# Substitutions in a minibinder against a RidA family protein

The target was a RidA family protein from Pseudomonadota.

Target sequence: MVTVTPVHPKEPLPEYNMPFLPAVTTEGGKIVWVAGVGPIPIYHKHPHVPAEEAEWMSGGFRAQFDKTMANIQEVLAAAGGNLRSVVKMTVYLTDMSLQNELNQGIFDYFGRENPPPRTLVGCALSHESMLIEIDVTAVV

Starting minibinder: LEEHFDALKEEFGLSDDAEVIAVARGDESEGRYFILFRDDDKDARVFVDADYDEDDNELTVEDAYTIN

Co-folded model of the target and the binder:
Amino acid sequence: MVTVTPVHPKEPLPEYNMPFLPAVTTEGGKIVWVAGVGPIPIYHKHPHVPAEEAEWMSGGFRAQFDKTMANIQEVLAAAGGNLRSVVKMTVYLTDMSLQNELNQGIFDYFGRENPPPRTLVGCALSHESMLIEIDVTAVV
Amino acid sequence: LEEHFDALKEEFGLSDDAEVIAVARGDESEGRYFILFRDDDKDARVFVDADYDEDDNELTVEDAYTIN
Repeated sequence: MVTVTPVHPKEPLPEYNMPFLPAVTTEGGKIVWVAGVGPIPIYHKHPHVPAEEAEWMSGGFRAQFDKTMANIQEVLAAAGGNLRSVVKMTVYLTDMSLQNELNQGIFDYFGRENPPPRTLVGCALSHESMLIEIDVTAVV
Repeated sequence: LEEHFDALKEEFGLSDDAEVIAVARGDESEGRYFILFRDDDKDARVFVDADYDEDDNELTVEDAYTIN
């Protein structure tokens, strides 16, 4: 049995609309260490085929975010979990002006009550059209 | 695929007019789809992880859960 408990140093106010918990504790289960995941399929050819690469990156930020979530879910399902199993994420974003769109995506997939603890970093990624990559840790 | 959305809404207790706000594919060779519904009337979202057999037009739910 896995127990995940939110940790708040102070009582949160509803008007803060925080897109992440400060922390969680976990007891039991096994830890799933997931490699960084973006819109690129979990398995793909190396070196990349340009036409396939263009398709993976298509559709703008929300499309890349949804593909990223699908890829993460696929890995977690193989480990016996799902997106609710996520206890920490690090989000890499190429353009910080996308932060509000990111936050809406997080709320859509994780809800507003207990969104996972999150680190957000701005950086360049492995492809100039890639907007997002996410590193998750889960407990199943 | 889309012809199954009304049945999924019924299965998971969603309103008829619940919106599909995401559809994403996993591995194309396996027919894996991830569908996110939003129901403003019930203030609820449901995530569905499904396998779709295009040849038989059959959808099998592998996992689903409500998002608060």

All structures and effects on binding described here were computed predictions, not measurements.

Mutant 1. The binder received D to L at position 63 and N to L at position 68. D63, on strand 4, had hydrogen-bonded to target N82, and N68 had paired its backbone with target R112. By the model, the mutant was less likely to bind than the starting design. No reliable complex emerged, perhaps because leucine cannot replace aspartate's side-chain hydrogen bond.

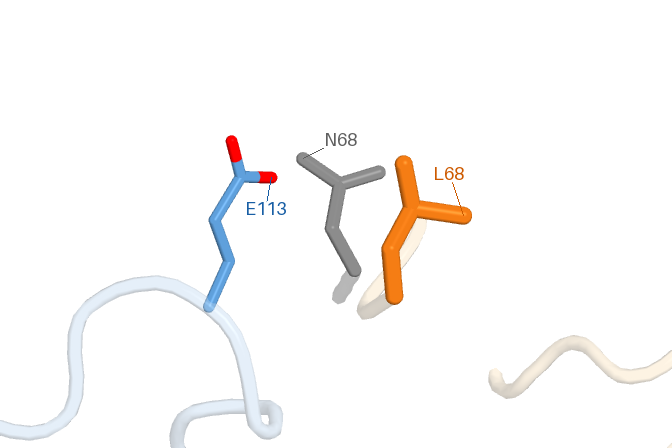
N to L at position 68 near target E113, with the old side chain gray, the new one orange and the target blue. Dashes in these pictures mark polar contacts in a single prediction; the text goes by what most predictions agree on, which may be fewer bonds.

Mutant 2. The substitutions were F to L at position 34 and R to E at position 45. Binder F34, on strand 2, had rested against target A70, Q73 and E74, while R45, on strand 3, formed a salt bridge with target D108. Binding became less likely in the model, which could not place the binder. A lost aromatic face or repulsion from D108 could have been responsible.

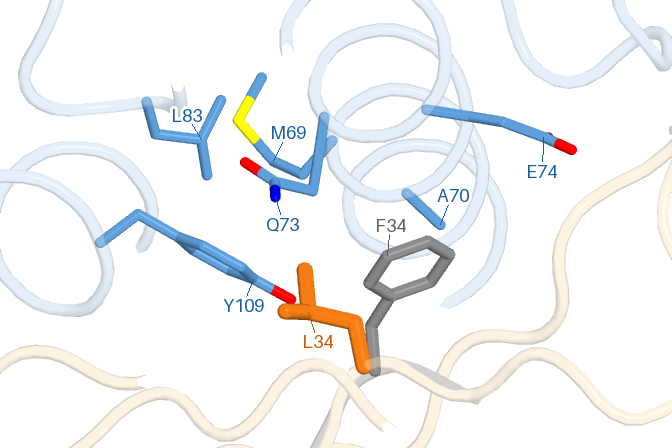
F to L at position 34, overlaid on the earlier pose near target A70, Q73 and E74.

Mutant 3. R to I at position 25 accompanied I to L at position 67. Binder R25 had grazed target A70, and I67 had packed against target Y109 and F110. The model rated this mutant less likely to bind. Its pose was uncertain, possibly because leucine suits strand 4 less well than beta-branched isoleucine.

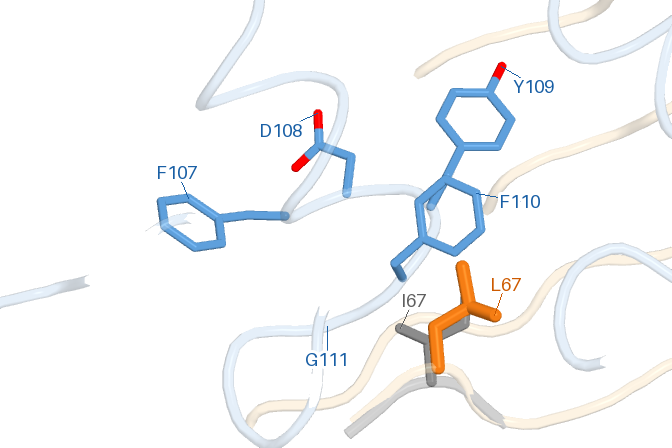
I to L at position 67, overlaid on the earlier pose near target Y109 and F110.

Mutant 4. This combined A to Y at position 22 with R to K at position 45. Binder A22, on strand 1, had lightly touched target R62, D66 and Y109, and R45 had paired with target D108. The predicted chance of binding fell, with no dependable pose. Lysine kept the charge, so crowding by tyrosine was a plausible cause.

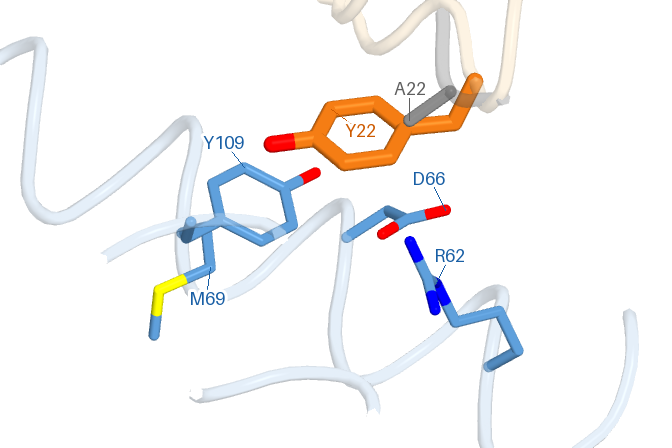
A to Y at position 22, overlaid on the earlier pose near target R62, D66 and Y109.

Mutant 5. I to N at position 21 and F to H at position 34 replaced binder residues that lay against target D108 and target A70, Q73 and E74, respectively. The mutant was less likely to bind, by the model, and its placement was unclear. Both substitutions made nonpolar contacts more polar, which may have discouraged their burial.

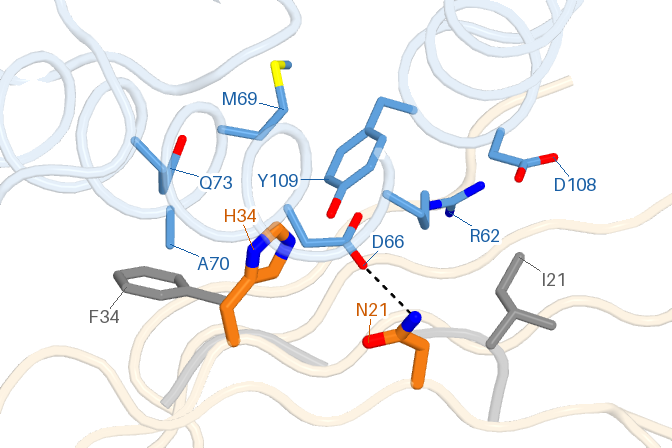
F to H at position 34 and I to N at position 21, near target A70, Q73 and D108.

Mutant 6. The binder took A to Q at position 22 and Y to Q at position 65. A22 had only skimmed the target, whereas Y65, on strand 4, lay against target N82 and R84. The model found binding less likely and gave no trustworthy arrangement. Glutamine may have been too large at 22 or a poor replacement for the ring at 65.

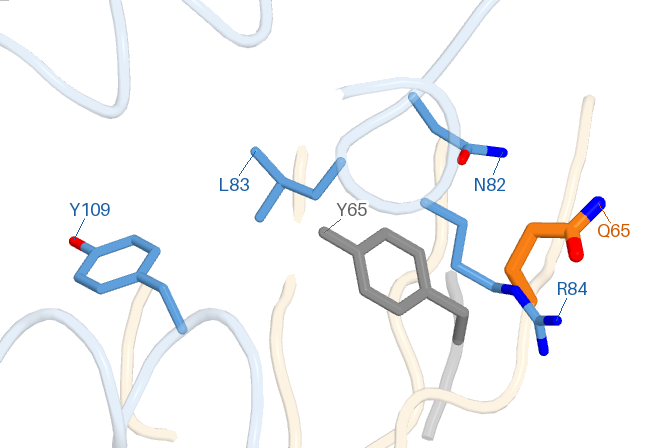
Y to Q at position 65 near target N82 and R84.

Mutant 7. Strand 1 carried I to V at position 21 and A to F at position 24. Binder I21 had contacted target D108, and A24 had brushed target D66 and A70. This pair was modelled as less likely to bind, without a settled pose. Phenylalanine may have been too bulky against the target helix, or valine too short.

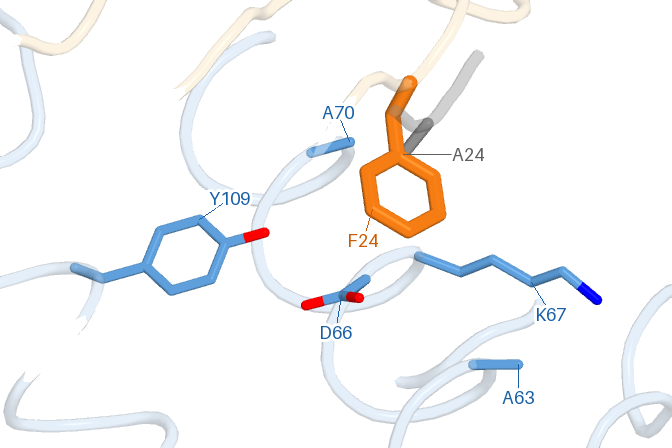
A to F at position 24 near target D66, K67 and A70.

Mutant 8. R to I at position 32 came with I to N at position 67. Binder R32 had scarcely reached target A77, while I67 sat against target Y109 and F110. Binding was predicted to be less likely. No clear complex formed, and asparagine was probably a poor partner for those aromatic residues.

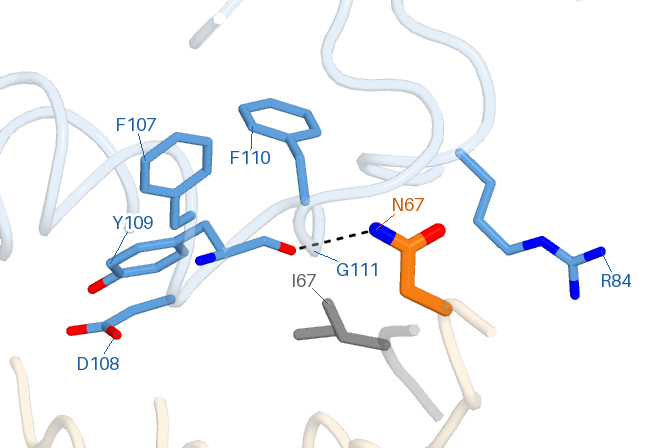
I to N at position 67 near target Y109 and F110.

Mutant 9. R to P at position 32 and R to E at position 45 replaced binder arginines that grazed target A77 and paired with target D108. The model judged the mutant less likely to bind and left its position unresolved. Proline could have disrupted strand 2, and glutamate could have repelled D108.

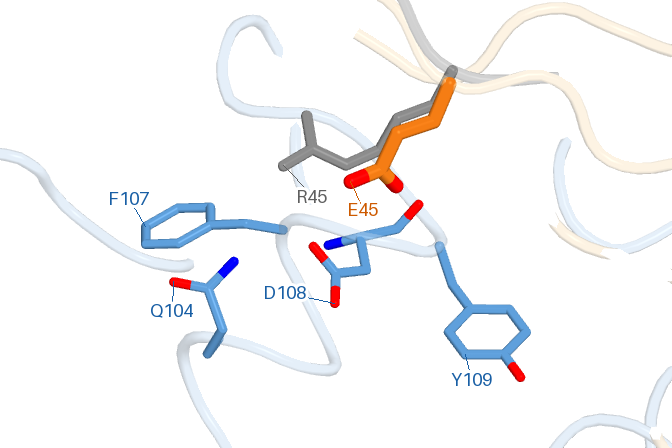
R to E at position 45, overlaid on the earlier pose near target D108.

Mutant 10. The substitutions were E to L at position 30 and D to L at position 49. Binder E30, in a loop, had sat near the like-charged target E74, and D49 had hydrogen-bonded to target Q73. The modelled likelihood of binding dropped, and no credible pose remained. Losing the hydrogen bond may have outweighed any relief of repulsion.

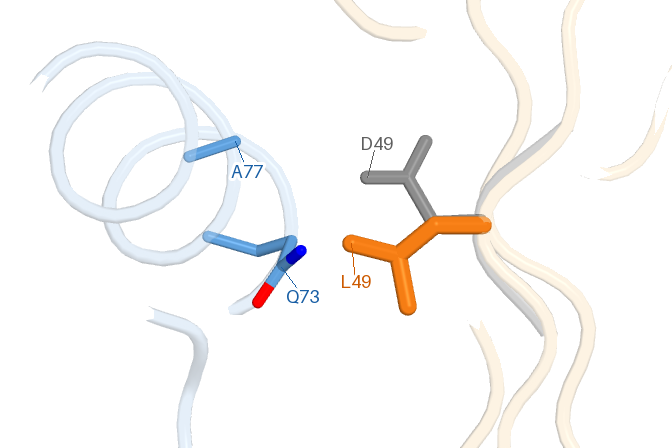
D to L at position 49, overlaid on the earlier pose near target Q73 and A77.

Mutant 11. F to L at position 34 was paired with Y to L at position 65. These binder rings had covered target A70, Q73 and E74, and target N82 and R84. By the model, binding was less likely. The pose was unreliable, suggesting that leucine could not replace a broad, flat surface at one or both sites.

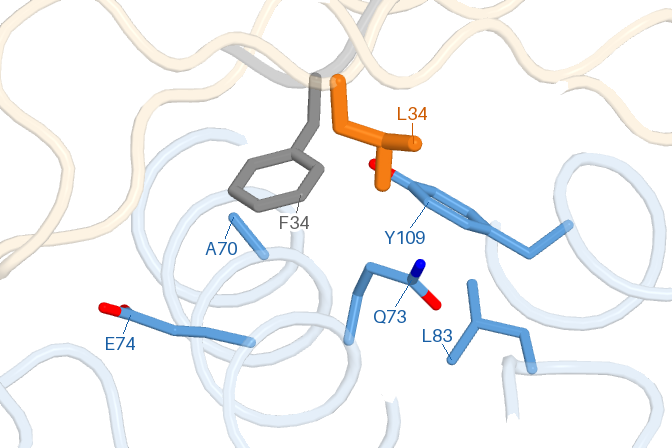
F to L at position 34 near target A70, Q73 and E74.

Mutant 12. The binder received A to V at position 24 and E to V at position 28. A24 had brushed target D66 and A70, while loop residue E28 had no consistent target contact. The mutant was more likely to bind, by the model, and replaced the starting design as the running best. V24 packed against target D66, K67 and A70. V28 lay against target I42, Y43 and E74, with a backbone hydrogen bond to E74. Modest nonpolar bulk probably filled both sites, and removing an acid near E74 may also have helped.

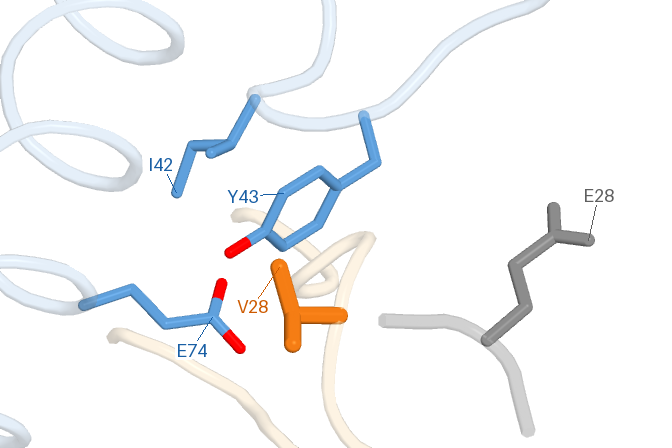
E to V at position 28 near target I42, Y43 and E74, with the old binder overlaid on the new pose.

Mutant 13. D to S at position 27 and S to T at position 29 altered the same loop. Binder D27 had touched target P41, and S29 had made a backbone hydrogen bond to target E74. The model rated binding more likely, making this the running best. S27 kept the P41 contact and hydrogen-bonded to target N71, to the backbone of I42 and, through its own backbone, to E74. T29 kept its backbone bond and added a side-chain bond to E74. Small, uncharged hydroxyl residues appeared to suit this polar site.

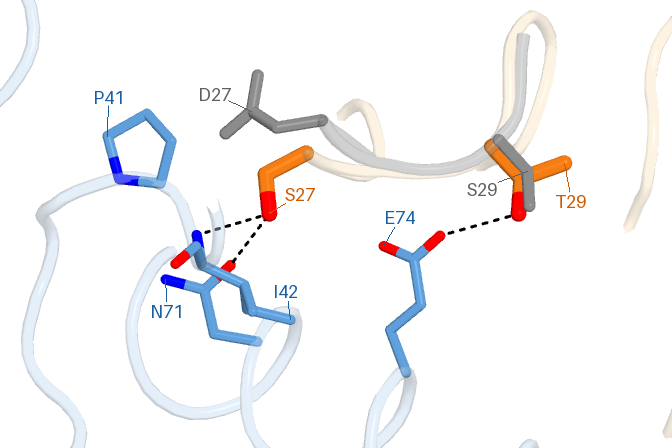
D to S at position 27 and S to T at position 29, near target P41, I42, N71 and E74.

Mutant 14. D to V at position 51 and D to S at position 56 replaced binder residues with no lasting target contact. The mutant was about as likely to bind in the model, so the running best stayed. Binder R32 gained contact with target E74, but neither new residue engaged the target, which probably explained the indifference.

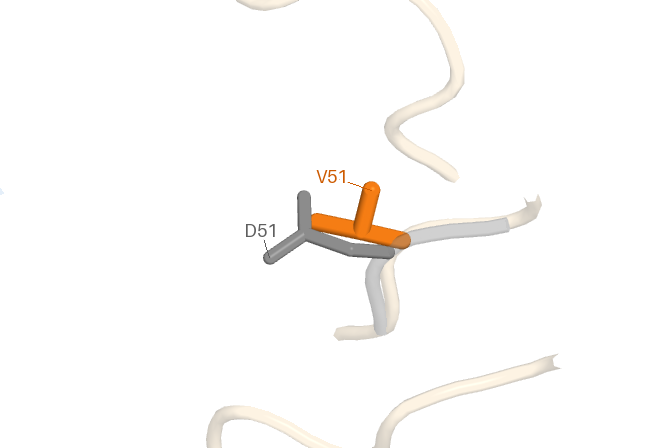
D to V at position 51, with no target residue close enough to draw.

Mutant 15. V to N at position 28 joined R to D at position 45. Binder V28 had nestled against target I42, Y43 and E74, and R45 had paired with target D108. This mutant was far less likely to bind than the running best, by the model, and had no convincing pose. Asparagine may have spoiled the nonpolar packing while aspartate repelled D108.

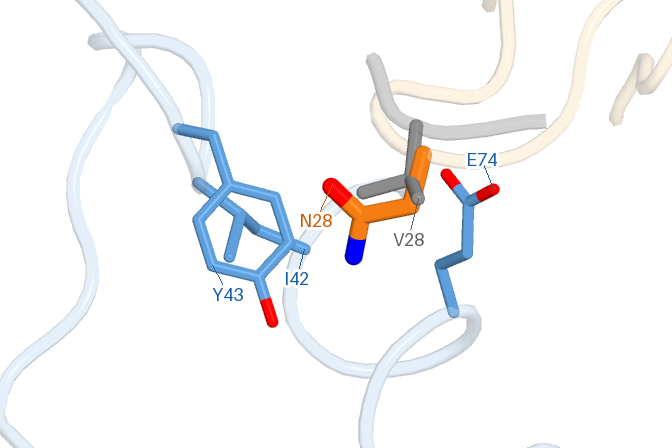
V to N at position 28, overlaid on the earlier pose near target I42, Y43 and E74.

Mutant 16. The substitutions were R to P at position 25 and R to G at position 45. Binder R25 by then had no steady contact, while R45 still formed its salt bridge with target D108. Predicted binding became more likely, and this became the running best. Neither new residue made a steady contact. Binder Y65 gained a hydrogen bond to the backbone of target Y109, and I67 lost contact with target F110. These changes did not clearly explain the gain, but the salt bridge was evidently dispensable here.

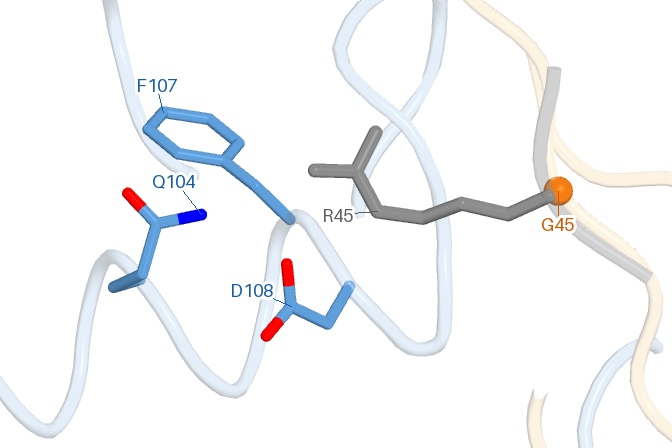
R to G at position 45 near target Q104, F107 and D108.

Mutant 17. A to N at position 22 accompanied V to I at position 28. Binder A22 had skimmed target D66 and Y109, and V28 had packed against target I42, Y43 and E74. The model made this mutant less likely to bind, so the running best stayed. N22 hydrogen-bonded to D66 and Y109, and I28 kept valine's contacts, but binder I21 and V24 lost their packing on target D108 and K67, respectively. The larger residue at 22 may have displaced strand 1.

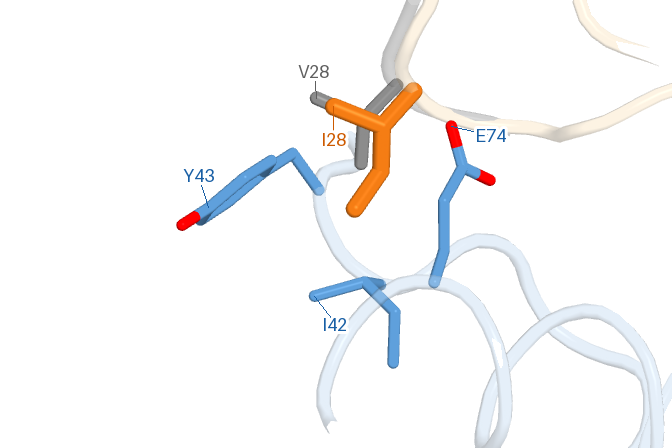
V to I at position 28 near target I42, Y43 and E74.

Mutant 16 was the best overall, carrying the substitutions of mutants 12, 13 and 16. By the model it was far more likely to bind than the starting design, with a confidently predicted interface.

Final minibinder: LEEHFDALKEEFGLSDDAEVIAVVPGSVTEGRYFILFRDDDKDAGVFVDADYDEDDNELTVEDAYTIN

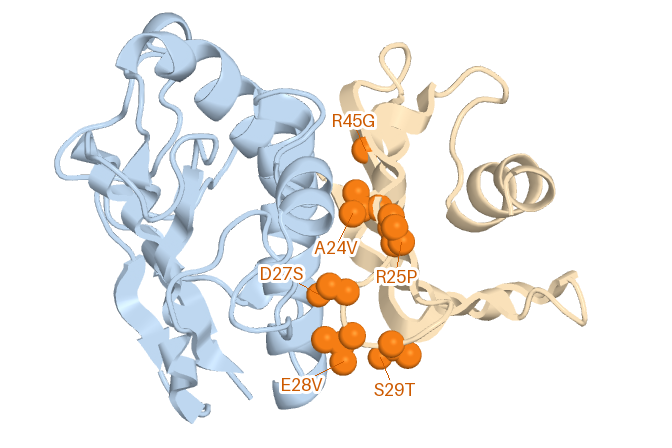
The final complex, with the target pale blue, the binder pale orange and side chains that differ from the start as orange spheres.

The predictions favored a binder sheet covering the target from D66 to R84 and from D108 to R112. Binder I21, L36 and I67 supplied aliphatic packing around target D108 and Y109, and V24 filled the space beside target A70. Aromatic F34, F47 and Y65 covered target Q73, L83 and their neighbors. Hydrogen bonds joined binder D49 to target Q73, D63 to N82, and the N68 backbone to R112. In the binder loop, the model preferred small hydroxyl residues at 27 and 29 around a nonpolar valine at 28, facing target P41 to Y43, N71 and E74.

The predictions disfavored anything larger than alanine at binder position 22, a bulky ring at 24, acids at 45, polar residues at 21, 28 or 67, and replacement of F34, Y65, D49 or D63. Position 45 needed no positive charge in the best design. Because every mutant carried two substitutions, these preferences remained inferences about individual positions.